# Fitting a minibinder to DinB

The starting design is a helical, 69-residue minibinder that rests its second and fourth helices against the damage-inducible protein DinB from Chloroflexota.

Starting binder: SREAEELADAFLAEFRAKVQGDDFVGAAYTLSDFNKEEPEIAASQSVQKHVFPLLREAKQRFLDRFGLN

Target: MEPQPETTLVELIRYNNWANRQVFTACLELTPDQLAASAPGAYGSIHRTLGHITAAEADYVGRITGDGPQPPFRWEDGPAVADIAAFAELVAEALLDVVQRISPTELVHEQENGQFIDYQARHLFMQAINHGIEHRTNVTTILNSLGLPTPEVDGWGYLFSHPDRFALKEGSL

Predicted complex (target, then binder):
Amino acid sequence: MEPQPETTLVELIRYNNWANRQVFTACLELTPDQLAASAPGAYGSIHRTLGHITAAEADYVGRITGDGPQPPFRWEDGPAVADIAAFAELVAEALLDVVQRISPTELVHEQENGQFIDYQARHLFMQAINHGIEHRTNVTTILNSLGLPTPEVDGWGYLFSHPDRFALKEGSL
Amino acid sequence: SREAEELADAFLAEFRAKVQGDDFVGAAYTLSDFNKEEPEIAASQSVQKHVFPLLREAKQRFLDRFGLN
């Protein structure tokens, strides 16, 4: 029996995890000055932006599950990129588990200062994808401006890295 | 190691040749197969710094060929 194709939402999370990994790989051996580089309109430095992507995704998992992944470091201590990347792998695993395990229409319950707001979990999955694209683009823009090797982290880059997942083949007609 | 460098060099030569020959399907499977067979070598900065521009070139040639820009 052949495996069923994954839903588009699950595949988008797999893409997001891959794209994050590509960007971390590009940044692992940057110098302190390169990690501090920024550009007008960017979130902040490369280092800050990598932390922001990872922390946000961990937070989204925590809002859905009540028990998000926790880093073995404090963000205020300025963790090394390699330590952020290792935590990002744990976050990636948790995000993929959640998107496969729960219904996208399941409610997230927020409460803040006596206010209670509900929304469907699929919003946080969409937000993770959108947030990742936005901030990875900031990082790749800075890498390009520095003349550094820069990954192709759009859907075409994903296809070329995972051709079997989309049955990429020479046509028969 | 020397074995790792030889595997990486062979992969990069094959991948480059397929990209420059517009063998997009072959290039994609060459890349994907290497990532699966040699995940630690493939993930290294020393390999990826050469893969990044080749993948950019492959993507651009592919999009131009099929009018997907």

Binder helix 2 meets target F160, P163, D164 and the loop from L168 to E170. Helix 4 runs from target T25 and E29, across the loop from P149 to D154, to W156 and F160. All structures and effects on binding here are a model's predictions, plausible but unmeasured. Each candidate mutates the running best, initially this starting binder.

## L55→K/R56→K/L68→D

Binder L55 touches target E152 and F160, R56 forms a salt bridge with target E152 and a hydrogen bond with N144, and L68 meets target W156. What do two lysines and an aspartate do in their place?

The candidate underperforms in silico, with no reliable pose. Charging two nonpolar contacts may be costly, but the mutations' effects cannot be separated.

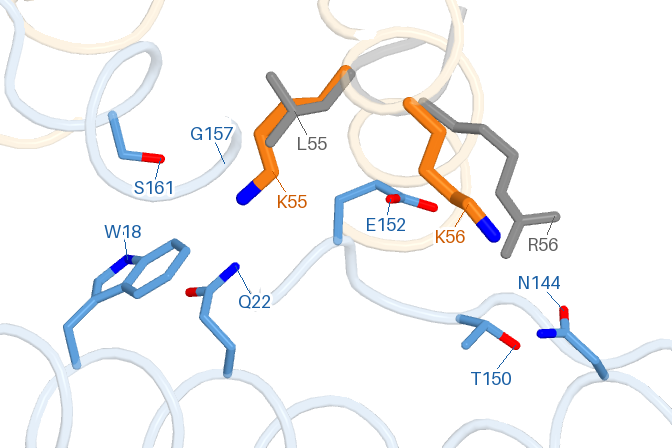
L55→K/R56→K laid onto the earlier pose, with old side chains gray, new ones orange and target residues, including N144 and E152, blue. Throughout, dashed lines are the polar contacts of just the one model drawn; the text counts only contacts that most of the models share.

## L55→F

Binder L55 lies against target E152 and F160. How does phenylalanine fare here?

It is predicted to bind worse, and its placement is uncertain. Since phenylalanine is also hydrophobic, the problem may be fitting a larger, rigid ring.

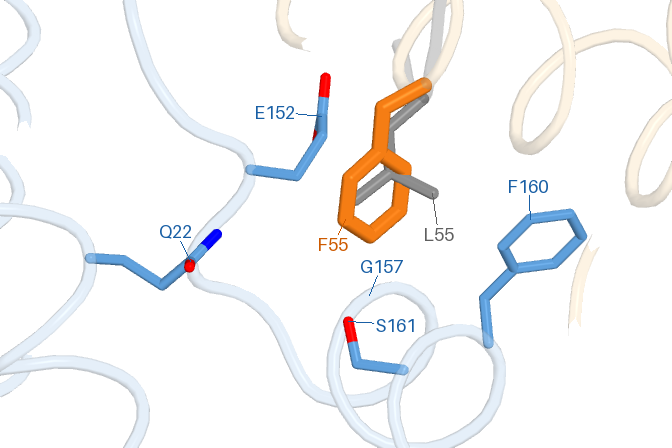
L55→F beside target E152, G157 and F160.

## F52→H

Binder F52 covers target A26, P149, T150 and P151. What happens with histidine?

This candidate scores below the running best and has no dependable pose. A smaller, more polar ring probably suits the alanine and prolines less well.

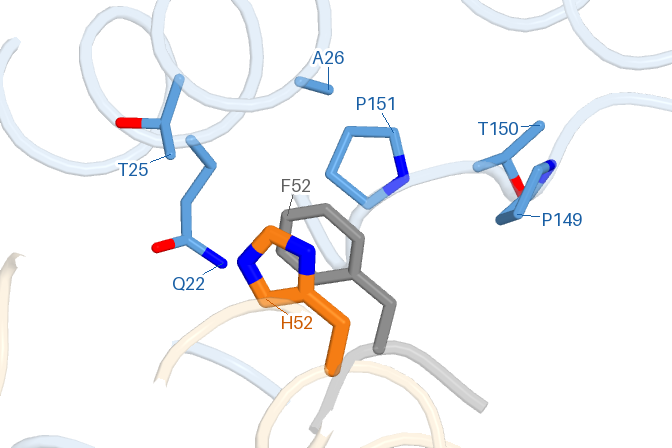
F52→H with target A26, P149 and P151.

## A28→S

In binder helix 2, A28 touches target F160 and P163. What does serine's hydroxyl change?

The mutation is predicted to be harmless, scoring about the same, and is not kept. Serine retains both contacts and hydrogen-bonds to the backbone of target F160, which gains binder A27 as a neighbor and loses F62. The bond may merely repay the cost of taking the hydroxyl out of water.

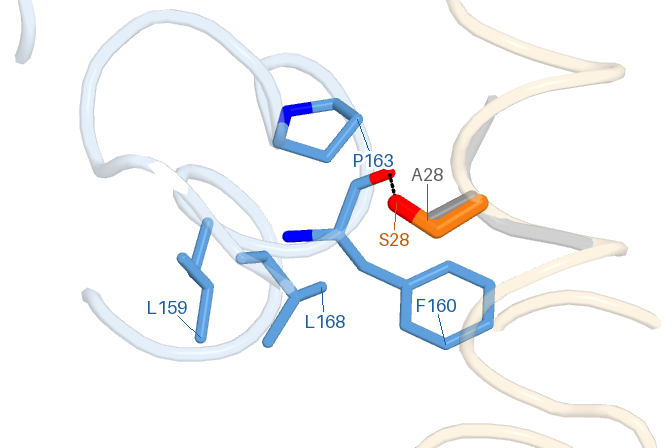
A28→S near target F160 and P163.

## L55→R

What if binder L55, next to the target's acidic E152 and aromatic F160, becomes arginine?

The change is predicted to destabilize the complex, leaving its geometry unclear. Any attraction to E152 apparently fails to replace leucine's compact, nonpolar fit.

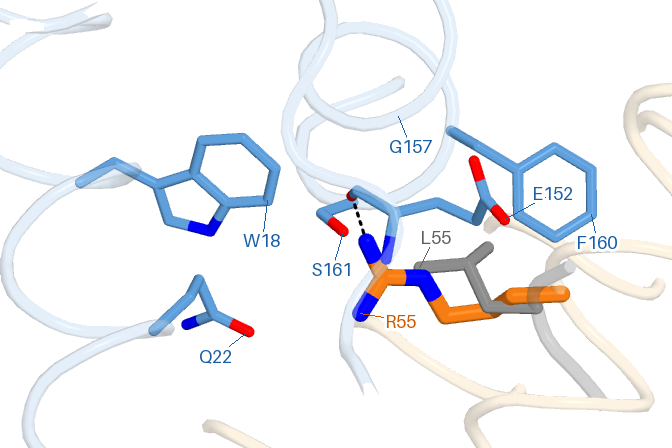
L55→R among target Q22, E152 and F160.

## V25→E/F62→M/L63→M

Binder V25 lies along target L168, K169 and E170. Binder F62 and L63 both meet target W156, and F62 also reaches F160. How do glutamate and two methionines compare?

Together they underperform in silico, and no trustworthy pose emerges. Repulsion from target E170 or looser packing around W156 could be responsible.

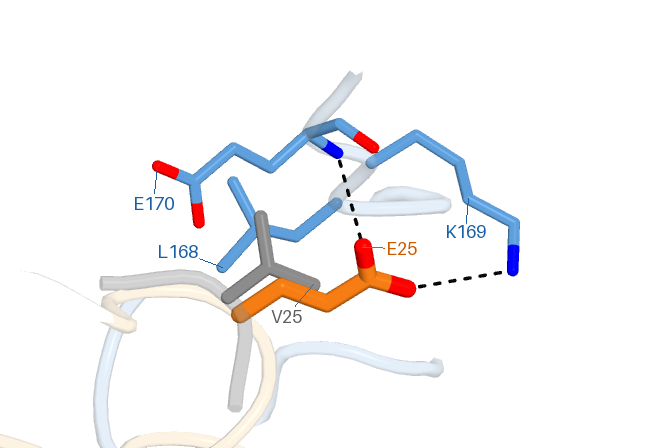
V25→E alongside target L168, K169 and E170.

## L63→V

Binder L63 leans on target W156. What follows from substituting valine?

Predicted binding is worse, with no clear placement. Valine may be too short to reach the indole, and it generally favors helices less than leucine does.

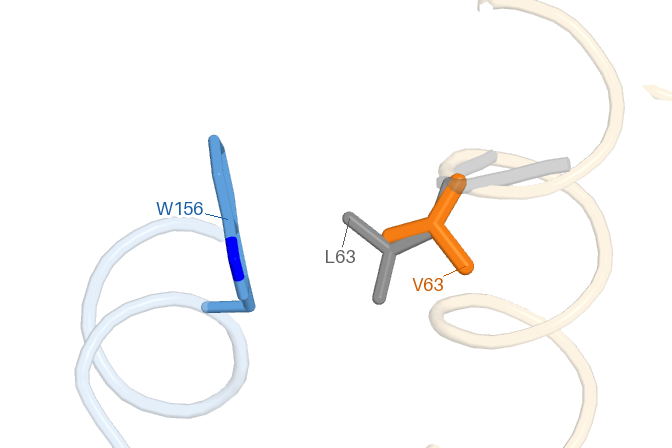
L63→V laid onto the earlier pose beside target W156.

## F52→S

How does serine do in place of binder F52, which spans target A26 and P149 to P151?

It is predicted to be harmful, and the model cannot place the binder securely. So small and polar a side chain would probably leave this patch uncovered.

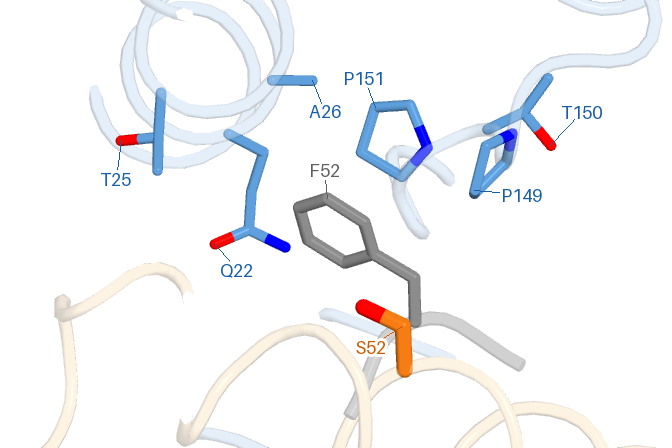
F52→S facing target A26, P149 and P151.

## F24→D

Binder F24, in helix 2, contacts target F160. What is the effect of aspartate?

The candidate scores below the running best, its pose unresolved. A charge may be unwelcome beside F160, or the ring may support the binder's own fold.

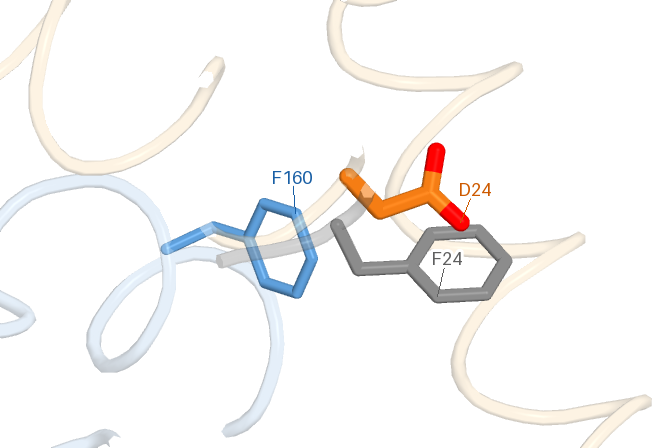
F24→D next to target F160.

## R56→N

Binder R56 pairs with target E152 and hydrogen-bonds to N144. What does asparagine do here?

It underperforms in silico, without a credible pose. Being short and neutral, asparagine cannot make the salt bridge, a likely source of the loss.

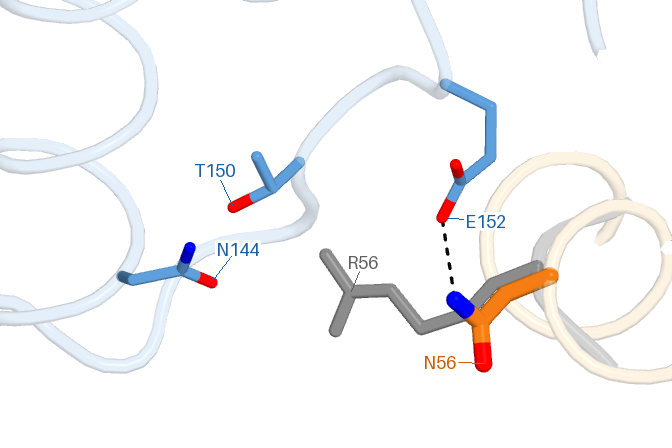
R56→N with target N144, T150 and E152.

## F52→V

Suppose valine replaces binder F52 against target A26 and P149 to P151. How does the complex respond?

It is predicted to be destabilized, and the new contacts are uncertain. Valine is nonpolar, which suggests that hydrophobicity alone is insufficient here.

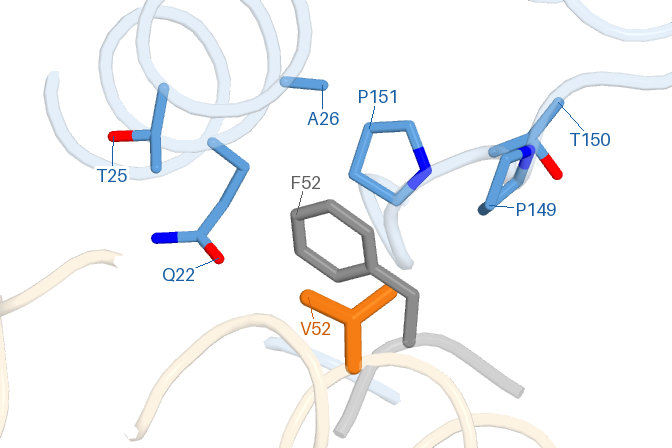
F52→V near target A26, P149 and P151.

## F52→I

Isoleucine has one more carbon than valine. How does it serve in place of binder F52 on the same target patch?

This too scores below the running best, with no settled pose. A branched aliphatic chain probably cannot match a ring's broad face against the prolines.

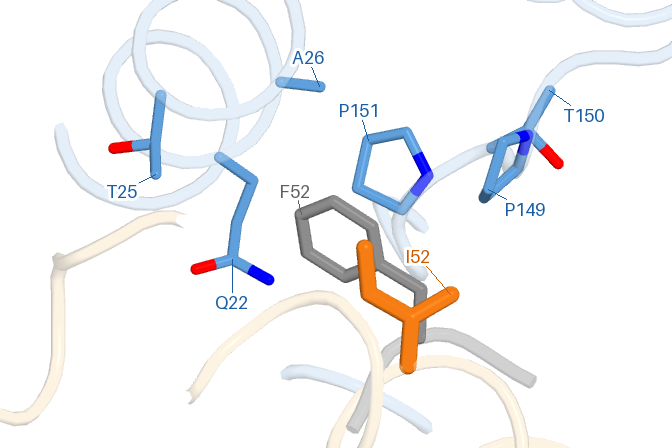
F52→I opposite target A26, P149 and P151.

## A43→H/Q45→T/L55→W

Binder A43, in helix 3, grazes target T25, while Q45 meets target E29 and L55 meets target E152 and F160. What comes of histidine, threonine and tryptophan, respectively?

The combination is predicted to bind worse, and its arrangement is uncertain. Crowding at position 55 would agree with the phenylalanine result, though either other mutation could contribute.

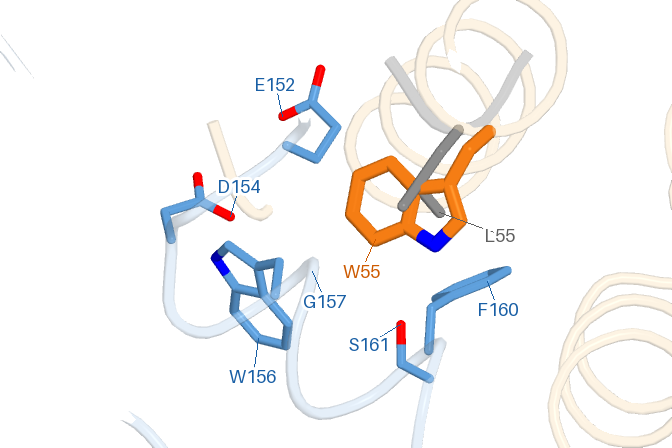
L55→W amid target E152, G157 and F160.

## F52→W

What happens when binder F52, over target A26, P149, T150 and P151, becomes tryptophan?

The candidate outperforms the starting design in silico and becomes the running best. W52 keeps those contacts, reaches target T25 and hydrogen-bonds to target Q22. Binder R56 shifts its hydrogen bond from target N144 to the T150 backbone. The indole likely helps by combining a wider aromatic face with an NH donor, whereas histidine offers a donor but less surface.

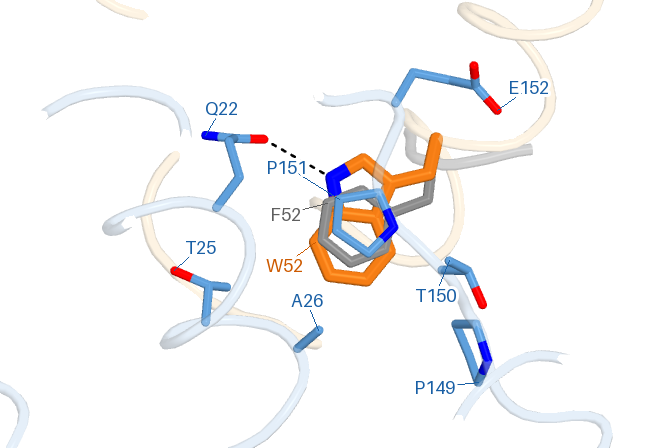
F52→W with target Q22, T25, A26 and P149 to P151.

## A58→F

In the running best, now carrying W52, binder A58 touches target F160. How does phenylalanine compare?

The mutation is predicted to be helpful and is carried forward. F58 still contacts target F160, which gains binder K59 as a neighbor and loses F24. The larger side chain plausibly covers the target's ring more fully than a methyl group can.

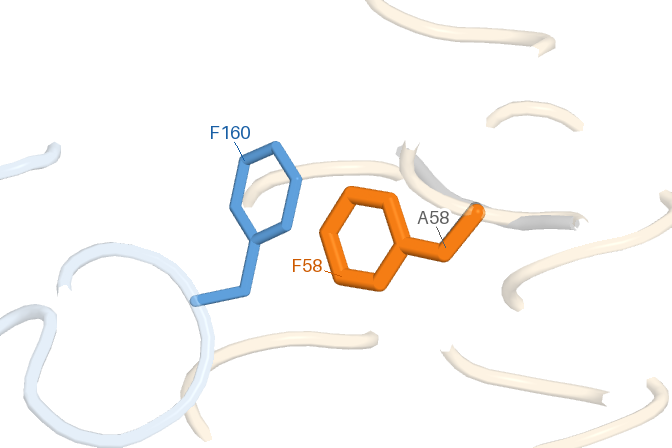
A58→F beside target F160.

## D22→S/Q45→Y/F58→L

Binder D22 sits in a loop without lasting target contact. Binder Q45 now touches target T25 and E29 and hydrogen-bonds to the A26 backbone, while F58 meets target F160. What do serine, tyrosine and leucine bring, respectively?

This candidate scores far above the running best and replaces it. S22 likewise makes no persistent contact, Y45 lies across target T25, A26 and E29, and L58 stays against target F160, which binder K59 leaves. Tyrosine may cover the target helix better, and leucine may supply enough bulk, but no single mutation can be credited. The contacts alone do not explain so large a gain.

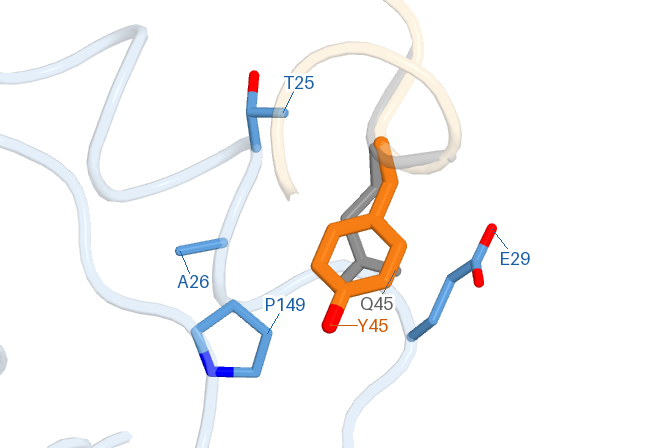
Q45→Y near target T25, A26 and E29.

## What DinB wants from a binder

The best design overall carries D22→S/Q45→Y/F52→W/A58→L. It is predicted to bind far better than the start, with a confidently modelled interface.

Final binder: SREAEELADAFLAEFRAKVQGSDFVGAAYTLSDFNKEEPEIAASYSVQKHVWPLLRELKQRFLDRFGLN

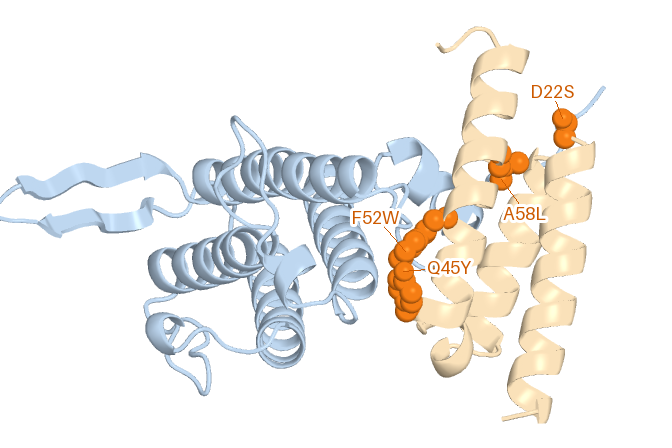
The whole final complex, with the target pale blue, the binder pale orange and side chains that differ from the start as orange spheres.

The predictions favor a broad aromatic at binder position 52, ideally tryptophan, between target Q22, A26 and the P149 to P151 loop. Against target F160, they favor leucine at 55 and a hydrophobic residue larger than alanine at 58. Tyrosine at 45 is supported only in combination.

Binder F62, L63 and L68 give target W156 nonpolar neighbors, while the positive R56 and K59 pair with the acidic patch at target E152 and D154. On helix 2, a small residue at 28 fits against target F160 and P163. Binder Y29 and K36 engage target D164, though neither is varied.

The predictions argue against smaller side chains at 52, phenylalanine or arginine at 55, asparagine at 56, valine at 63 and aspartate at 24. Matching size and shape to each patch appears to matter more than simply being hydrophobic.